Scientist: One acidic residue sits among the lysines and greasy side chains of this target's binding site, which makes it the natural place to start. The target is an ABM domain-containing protein from an unclassified Novosphingobium, possibly a single domain of it, and the binder is a nanobody. Structures and binding outcomes here are all computed; none has been measured.

Target sequence: MDLLIKHYVLRAKEGAAEALLAELGRLSELLSALDGVVGVDIWQDEADANRCIFIERWQSAAHYAEGSQRIDKAAFKALIAHLGAPPEVSTLNARGVGEG

Starting nanobody: QVQLQESGGGLVQAGGSLRLSCAASGRTFSILAMGWFRQAPGKEREFVAAVDVGDGTTYNADSVKGRFTISRDNAKNTVSLQMNSLKPEDTAVYYCAAFVDNPDSTIPTVYWGQGTQVTVSS

This is the structural model for those sequences.
């Protein structure tokens, strides 16, 4: 079964990294309650605290298509004030992963 | 595929006013919010103001609170930024931004304009 991966690079404006991470944490909680979400990861670049990675792992593309429509858009609007650059998004399919 | 066109930038003396305008066009995903960021020479782009398209809630950076007012024309997907009591520190390229609900992205897609220069002289 190939997971669908949504991979976001988010760049906080100077001084806003902790606020951005807090908003991403709230988004993670919302997503984790949705059917078809396998996991959500939030990573911060060790060398650049303003660079954050947000990863959604979905059971399938179909689960993503259904589940993404249920997300409260207000959670995303709170990110606007903390951004220093446009978010970069990639949609990826997991390949060749082992069972953990 | 949202296209943003800014207007209203220019040169103004300290204490003066300018009004920026931004019109969104193109085939439509739902716009969730529109706003303004600015970038001064040698600095990172920073948030200035935004308005929620649904409920009209406005957000302002502390550095411009009380001086700048964002407003939206509900009929036109147009946002304006009234900038009063301008200071030399407000000198920057001002970028319009639209936050768009894109079904291919959980986090809203951000579209940017090309930017308009605002220069505030002493």
């Amino acid at each position: 079964m190939d997971l669908l991966i949504k991979h976001y690079v988010l760049r906080a404006k100077e001084g806003a990294a902790e606020a951005l991470l807090a908003e991403l944490g709230r988004l993670s909680e919302l997503l984790s309650a949705l059917d078809g979400v396998v996991g959500v990861d939030i990573w911060q670049d060790e060398a650049d605290a303003n660079r954050c990675i947000f990863i959604e792992r979905w059971q399938s593309a179909a689960h993503y298509a259904e589940g993404s429509q249920r997300i409260d858009k207000a959670a995303f609007k709170a990110l606007i004030a903390h951004l220093g650059a446009p978010p970069e998004v990639s949609t990826l399919n997991a390949r060749g992963v082992g069972e953990g | 595929q949202v296209q943003l066109q800014e207007s209203g930038g220019g040169l103004v003396q300290a204490g003066g006013s300018l009004r920026l305008s931004c019109a969104a066009s193109g085939r439509t995903f739902s716009i969730l919010a529109m706003g303004w960021f600015r970038q001064a020479p040698g600095k990172e782009r920073e948030f200035v103001a935004a308005v929620d398209v649904g409920d009209g809630t406005t957000y302002n950076a502390d550095s411009v609170k009380g001086r700048f007012t964002i407003s939206r024309d509900n009929a036109k997907n147009t946002v304006s930024l009234q900038m009063n009591s301008l200071k030399p520190e407000d000198t920057a390229v001002y970028y319009c931004a639209a936050f768009v609900d894109n079904p291919d992205s959980t986090i809203p897609t951000v579209y940017w304009g090309q930017g308009t220069q605002v220069t505030v002289s002493s």

Numbering simply runs along each chain as shown. The acid is target E56, on a strand. What does the starting nanobody put against it?

Colleague: Binder T106, in CDR3. Its side chain is modelled hydrogen bonding to target Y8, E56 and Y64, while its backbone bonds to Y8 and Y64. Next to it, binder I107 lies against target Y8, L10, L27, F76 and L79. At the edge of the site, binder D101 and D52 form salt bridges with target K73 and K77.

Scientist: The first candidate is D104L/T106I, two CDR3 changes that swap polar side chains for greasy ones. How does it fare against the starting design?

Colleague: It is predicted to bind worse, so the start remains the running best. D104 originally makes a backbone hydrogen bond to target K6, and T106 has the polar network around E56. The variant's modelled pose is too uncertain to show what replaces them. The loss of polar groups may matter, but the pair can't tell us which substitution is responsible.

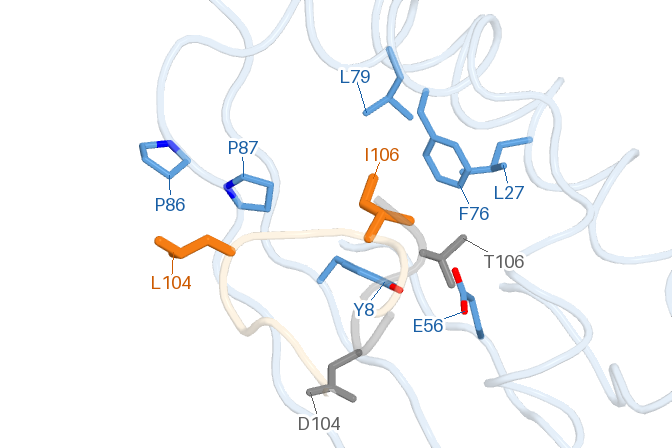
Close-up of D104L/T106I, with the old side chains in gray, the new ones in orange and target residues Y8, L27, E56, F76, L79, P86 and P87 in blue. The close-ups each come from a single predicted structure, whose polar contacts are dashed; the discussion ignores those that don't recur across predictions.

Scientist: Next is S105A/T106A, which trims two neighbouring CDR3 side chains to alanine. What happens?

Colleague: Predicted binding is weaker, and neither substitution is kept. In the running best, the S105 backbone bonds to target Y64, and T106 adds its side-chain bonds to Y8, E56 and Y64. Alanine has no hydroxyl to make such bonds, which probably hurts at 106. Still, the two changes come together and the new pose is unreliable, so the blame stays shared.

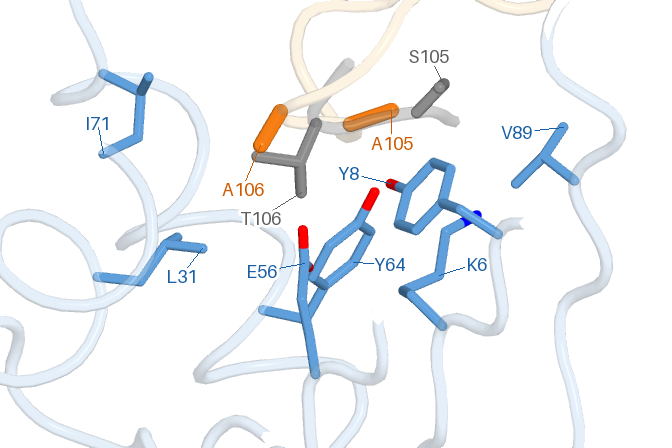
Close-up of S105A/T106A, with target residues K6, Y8, L31, E56, Y64, I71 and V89.

Scientist: What about D104F alone, an aromatic ring in place of the CDR3 acid?

Colleague: It is predicted to impair binding, and D104 stays. The original contact is a backbone hydrogen bond to target K6, which a new side chain need not abolish. But phenylalanine is bulky and uncharged, so it plausibly suits the neighbourhood of a lysine less well than an acid does. No dependable pose exists to confirm that.

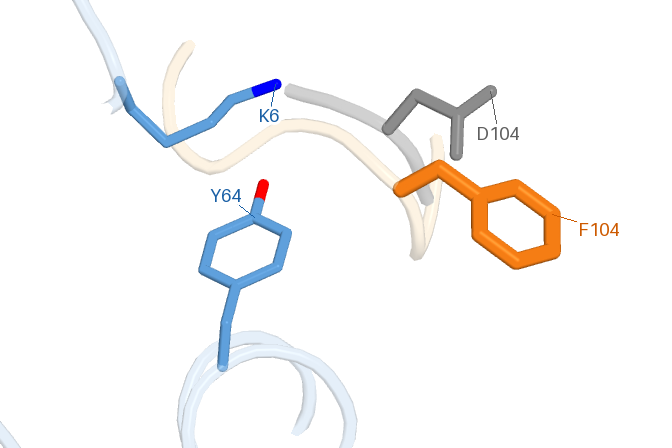
Close-up of D104F, with target residues K6 and Y64.

Scientist: L32F/F99G enlarges a CDR1 side chain and removes one from CDR3. Better or worse than the running best?

Colleague: Worse, by prediction; the complex is expected to be destabilized, and both original residues remain. L32 rests on target K73, and F99 rests on I80. Glycine leaves no side chain to cover I80, a likely cost, but the pair doesn't separate that from the effect of L32F. The variant's own contacts can't be read with confidence.

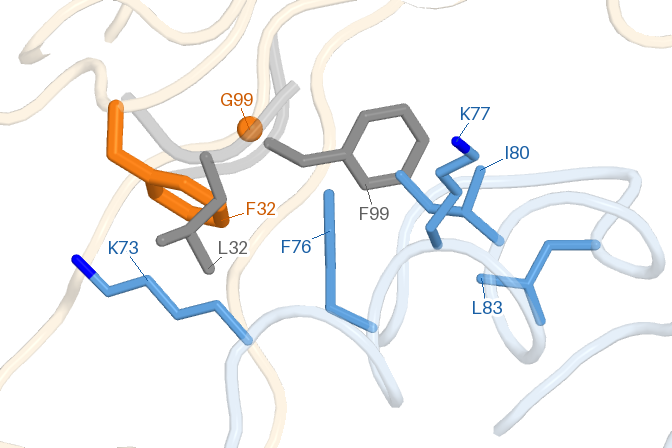
Close-up of L32F/F99G, with target residues K73, F76, K77, I80 and L83.

Scientist: S105G takes away just one small CDR3 side chain. Does that register?

Colleague: Yes, this candidate is predicted to bind worse, and S105 is retained. The serine's listed contact is a backbone hydrogen bond to target Y64, which glycine could in principle still make. The contacts therefore don't explain the loss, and the new pose is too uncertain to help.

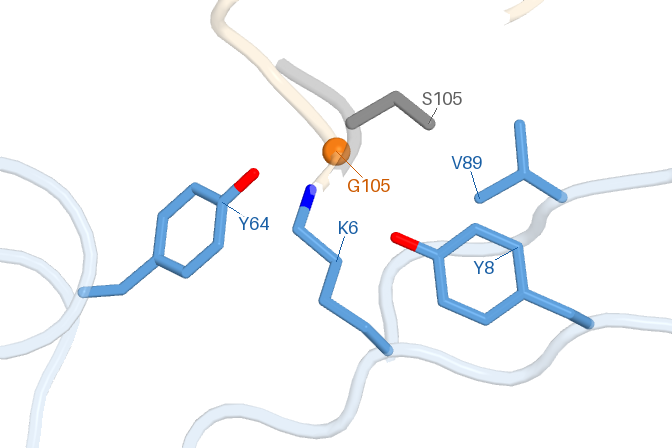
Close-up of S105G, with target residues K6, Y8, Y64 and V89.

Scientist: Now CDR2. D52W replaces an acid with the largest aromatic side chain. What is the outcome?

Colleague: It is predicted to improve binding by a large margin, and W52 is carried forward. D52 had a salt bridge with target K77. W52 gives that up but lies across K73, A74, F76 and K77, while binder Y59 gains contact with A81. The likely reason is size: a broad aromatic surface can cover both the greasy residues and the lysine side chains beside them.

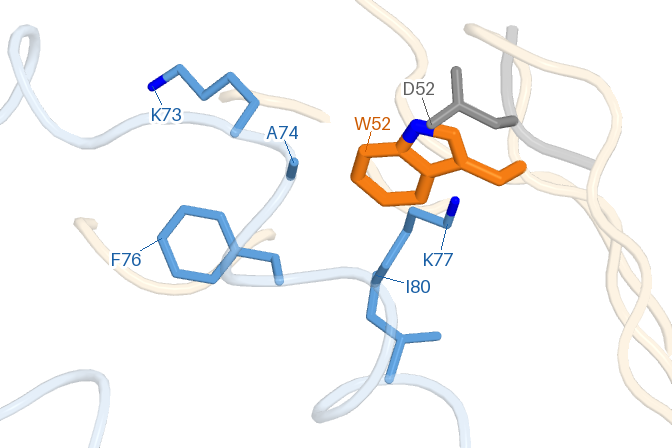
Close-up of D52W, with target residues K73, A74, F76, K77 and I80.

Scientist: With W52 in the running best, W52Y tests a smaller aromatic that carries a hydroxyl. Does it matter?

Colleague: Hardly; predicted binding is about the same, and W52 stays in the running best. The modelled contacts shrink from K73, A74, F76 and K77 to K77 alone, yet the prediction barely moves. Perhaps aromatic character counts for more here than the full width of tryptophan.

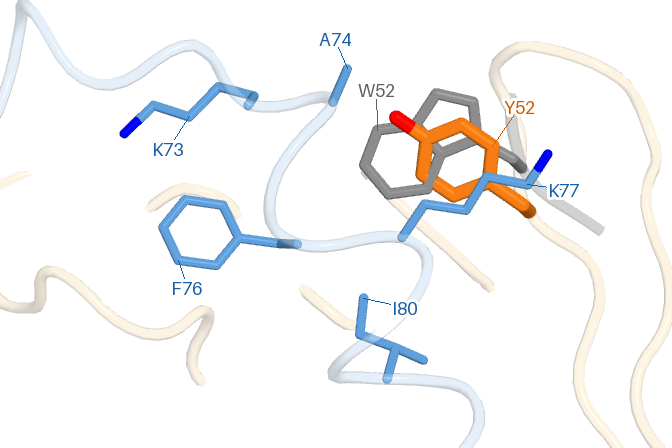
Close-up of W52Y, with target residues K73, A74, F76, K77 and I80.

Scientist: V110L lengthens a greasy side chain near the end of CDR3. How does that compare?

Colleague: It is predicted to strengthen binding, and L110 joins W52 in the running best. V110 touches target P86; L110 reaches both P86 and I80. Around it, Y59 gains A78, F99 gains L79, and T106 gains a hydrogen bond to Y64. The simplest inference is that a larger greasy side chain covers more of this greasy surface.

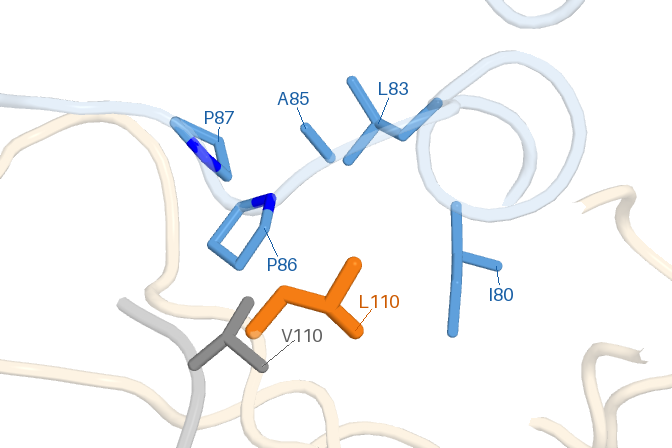
Close-up of V110L, with target residues I80, L83, A85, P86 and P87.

Scientist: Back to the residue facing E56. T106D keeps a small polar side chain but adds a negative charge. What then?

Colleague: It is predicted to weaken binding severely, and T106 remains. The threonine's bonds to target Y8, E56 and Y64 vanish, and the whole pose changes. D106 ends up against S68 and Q69, with its side chain bonding to the backbone of Q69. Repulsion between two acids, D106 and E56, is a reasonable explanation.

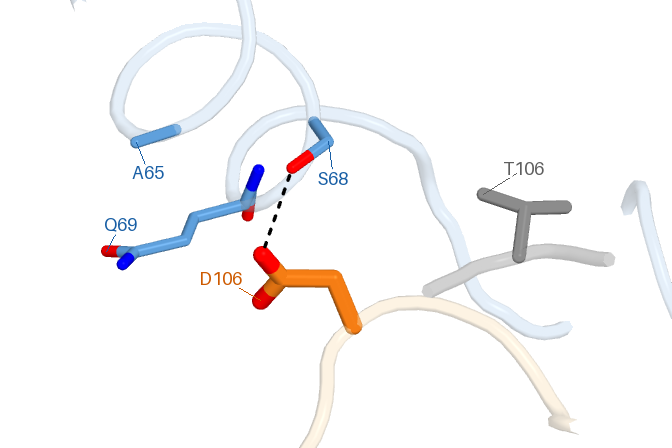
Close-up of T106D, with the old binder laid onto the new pose and target residues A65, S68 and Q69.

Scientist: P108V swaps one greasy CDR3 residue for another. Is it tolerated?

Colleague: No, it is predicted to bind far worse, and P108 is kept. Oddly, both proline and valine rest on target F76. Elsewhere, A50 loses I80 and T57 loses its bond and packing with K77, while F37 gains G84, W52 gains I80, and the D104 backbone gains a bond to Y64. That mixture doesn't account for so large a drop.

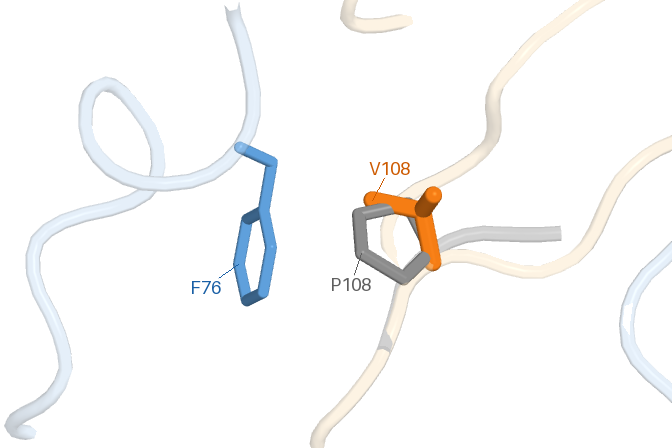
Close-up of P108V, with target residue F76.

Scientist: Y59F/D104E makes two conservative changes, removing a hydroxyl in CDR2 and lengthening the acid in CDR3. Any effect?

Colleague: Essentially none; predicted binding is level with the running best, which stands unchanged. F59 keeps K77 but loses A78, and E104 retains the backbone bond to target K6. Keeping the negative charge at 104 may be why the pair is tolerated, though opposing small effects could also cancel.

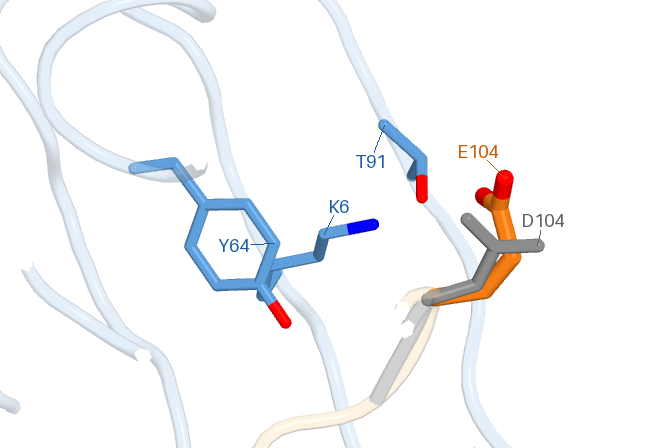
Close-up of D104E from the Y59F/D104E candidate, with target residues K6, Y64 and T91.

Scientist: I107Y puts a large, partly polar ring into the greasy centre of CDR3's contact. How does it do?

Colleague: The complex is predicted to be strongly destabilized, so I107 stays. In the running best, I107 touches target Y8, L10, L27, F54 and P87. Y107 keeps Y8, picks up F76 and hydrogen bonds to E56, but loses the other four, and the binder settles in a different pose. Tyrosine is probably too big and too polar for a space that isoleucine fills.

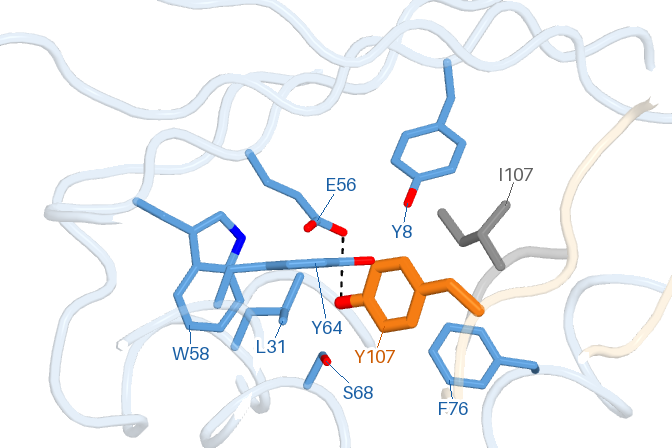
Close-up of I107Y, with the old binder laid onto the new pose and target residues Y8, L31, E56, W58, Y64, S68 and F76.

Scientist: F99W/P108D pairs a larger aromatic with a charged residue, both in CDR3. What is the verdict?

Colleague: Predicted binding is far weaker, and neither change is adopted. F99 lies on target F76, L79 and I80, and P108 on F76. An acid facing F76 is a poor match in polarity, which may contribute, but F99W could also be at fault. The variant's pose isn't clear enough to decide.

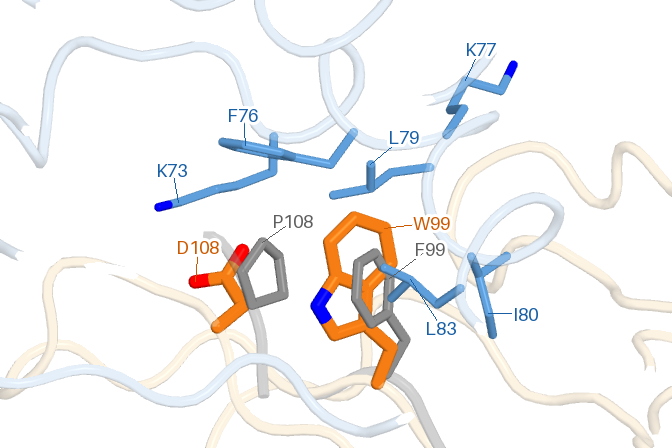
Close-up of F99W/P108D, with the variant laid onto the earlier design's pose and target residues K73, F76, K77, L79, I80 and L83.

Scientist: I107L/L110Y reshapes one greasy position and puts an aromatic at another. Does the running best hold?

Colleague: It does; this candidate is predicted to bind much worse. L107 keeps target Y8 and L10 and gains F76, but drops L27, F54 and P87. Y110 keeps P86 and loses I80. Y59 and F99 also lose A78 and L79, while W52 gains I80. Poorer greasy coverage fits the result, but the two substitutions can't be separated.

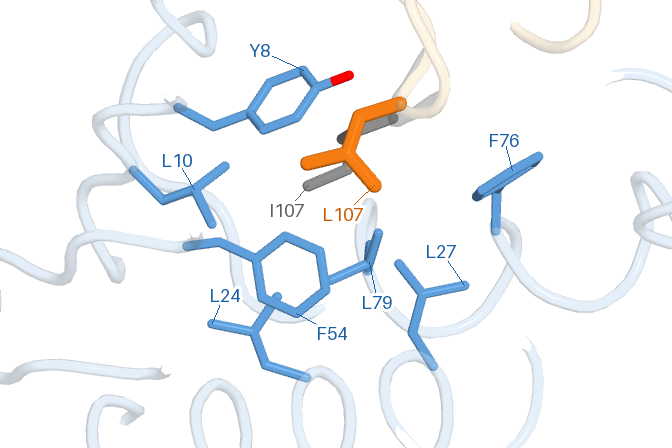
Close-up of I107L from the I107L/L110Y candidate, with target residues Y8, L10, L24, L27, F54, F76 and L79.

Scientist: S30N/T57S changes two polar residues, one in CDR1 and one in CDR2. What does that do?

Colleague: It is predicted to improve binding, and both N30 and S57 are carried forward. The contacts don't say why. Position 30 has no steady target contact before or after, and S57 keeps the hydrogen bond to target K77 while losing the threonine's packing on it. Neither substitution can claim the gain alone.

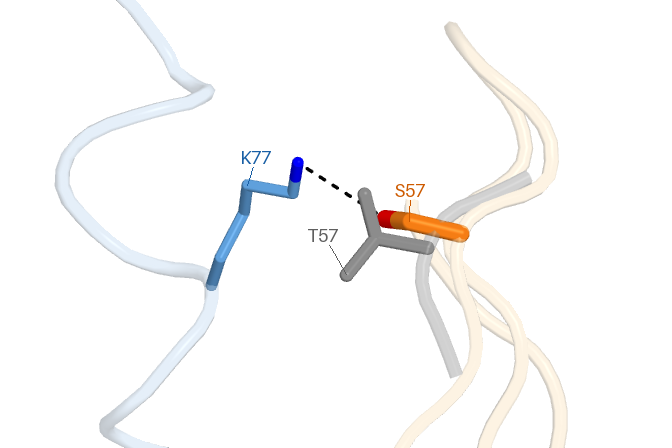
Close-up of T57S from the S30N/T57S candidate, with target residue K77.

Scientist: T106I now appears on its own, in this improved background. How does it compare?

Colleague: Predicted binding is about the same, so T106 stays in the running best. I106 gives up the side-chain bonds to target Y8, E56 and Y64 and instead packs on L31, W58, Y64, S68, I71 and F76. Its backbone keeps Y8 and exchanges Y64 for K73. Greasy contact may be compensating for the lost polar bonds. That also makes D104L a stronger suspect in the early D104L/T106I pair, although the background has changed since.

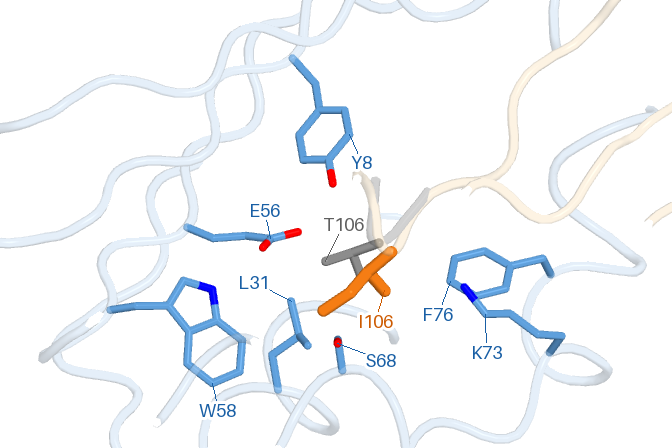
Close-up of T106I, with target residues Y8, L31, E56, W58, S68, K73 and F76.

Scientist: Which design stands at the end, and what separates it from the start?

Colleague: The one carrying S30N/D52W/T57S/V110L, predicted to bind far better than the starting nanobody.

Final nanobody: QVQLQESGGGLVQAGGSLRLSCAASGRTFNILAMGWFRQAPGKEREFVAAVWVGDGSTYNADSVKGRFTISRDNAKNTVSLQMNSLKPEDTAVYYCAAFVDNPDSTIPTLYWGQGTQVTVSS

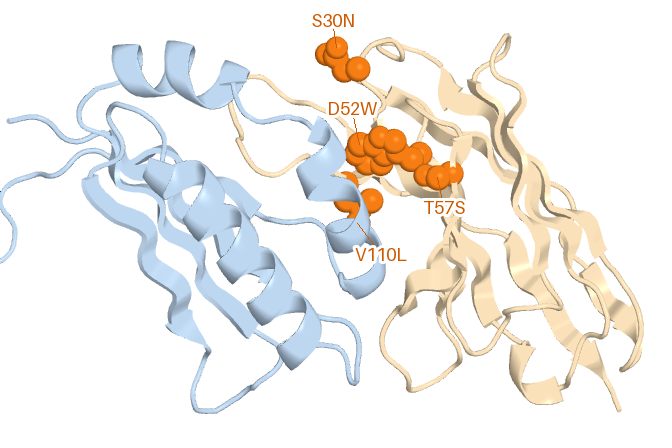
The whole final complex, with the target in pale blue, the binder in pale orange and the side chains that differ from the start as orange spheres.

Scientist: So what does this target want from a binder?

Colleague: The predictions favor a greasy CDR3 core with polar contacts around it. Position 107 should stay isoleucine: tyrosine fails badly alone, and leucine fails in a pair. Position 110 favors leucine over valine, to cover target I80 and P86; tyrosine there is doubtful, having been tried only alongside I107L. Proline at 108 looks important, for reasons the contacts leave open.

Scientist: And the polar side?

Colleague: Near target E56, position 106 accepts threonine or isoleucine, but an acid should be avoided. Keep serine at 105, since glycine alone weakens the prediction. Keep an acid at 104: phenylalanine hurts, while glutamate is tolerated together with Y59F. In CDR2, position 52 wants an aromatic, tryptophan or tyrosine, over K77 and its neighbours. F99 covers the greasy patch and D101 pairs with K73, so both are sensible to keep, though F99 was changed only in pairs and D101 never. N30 and S57 are best kept together, because their benefit is unexplained and unseparated.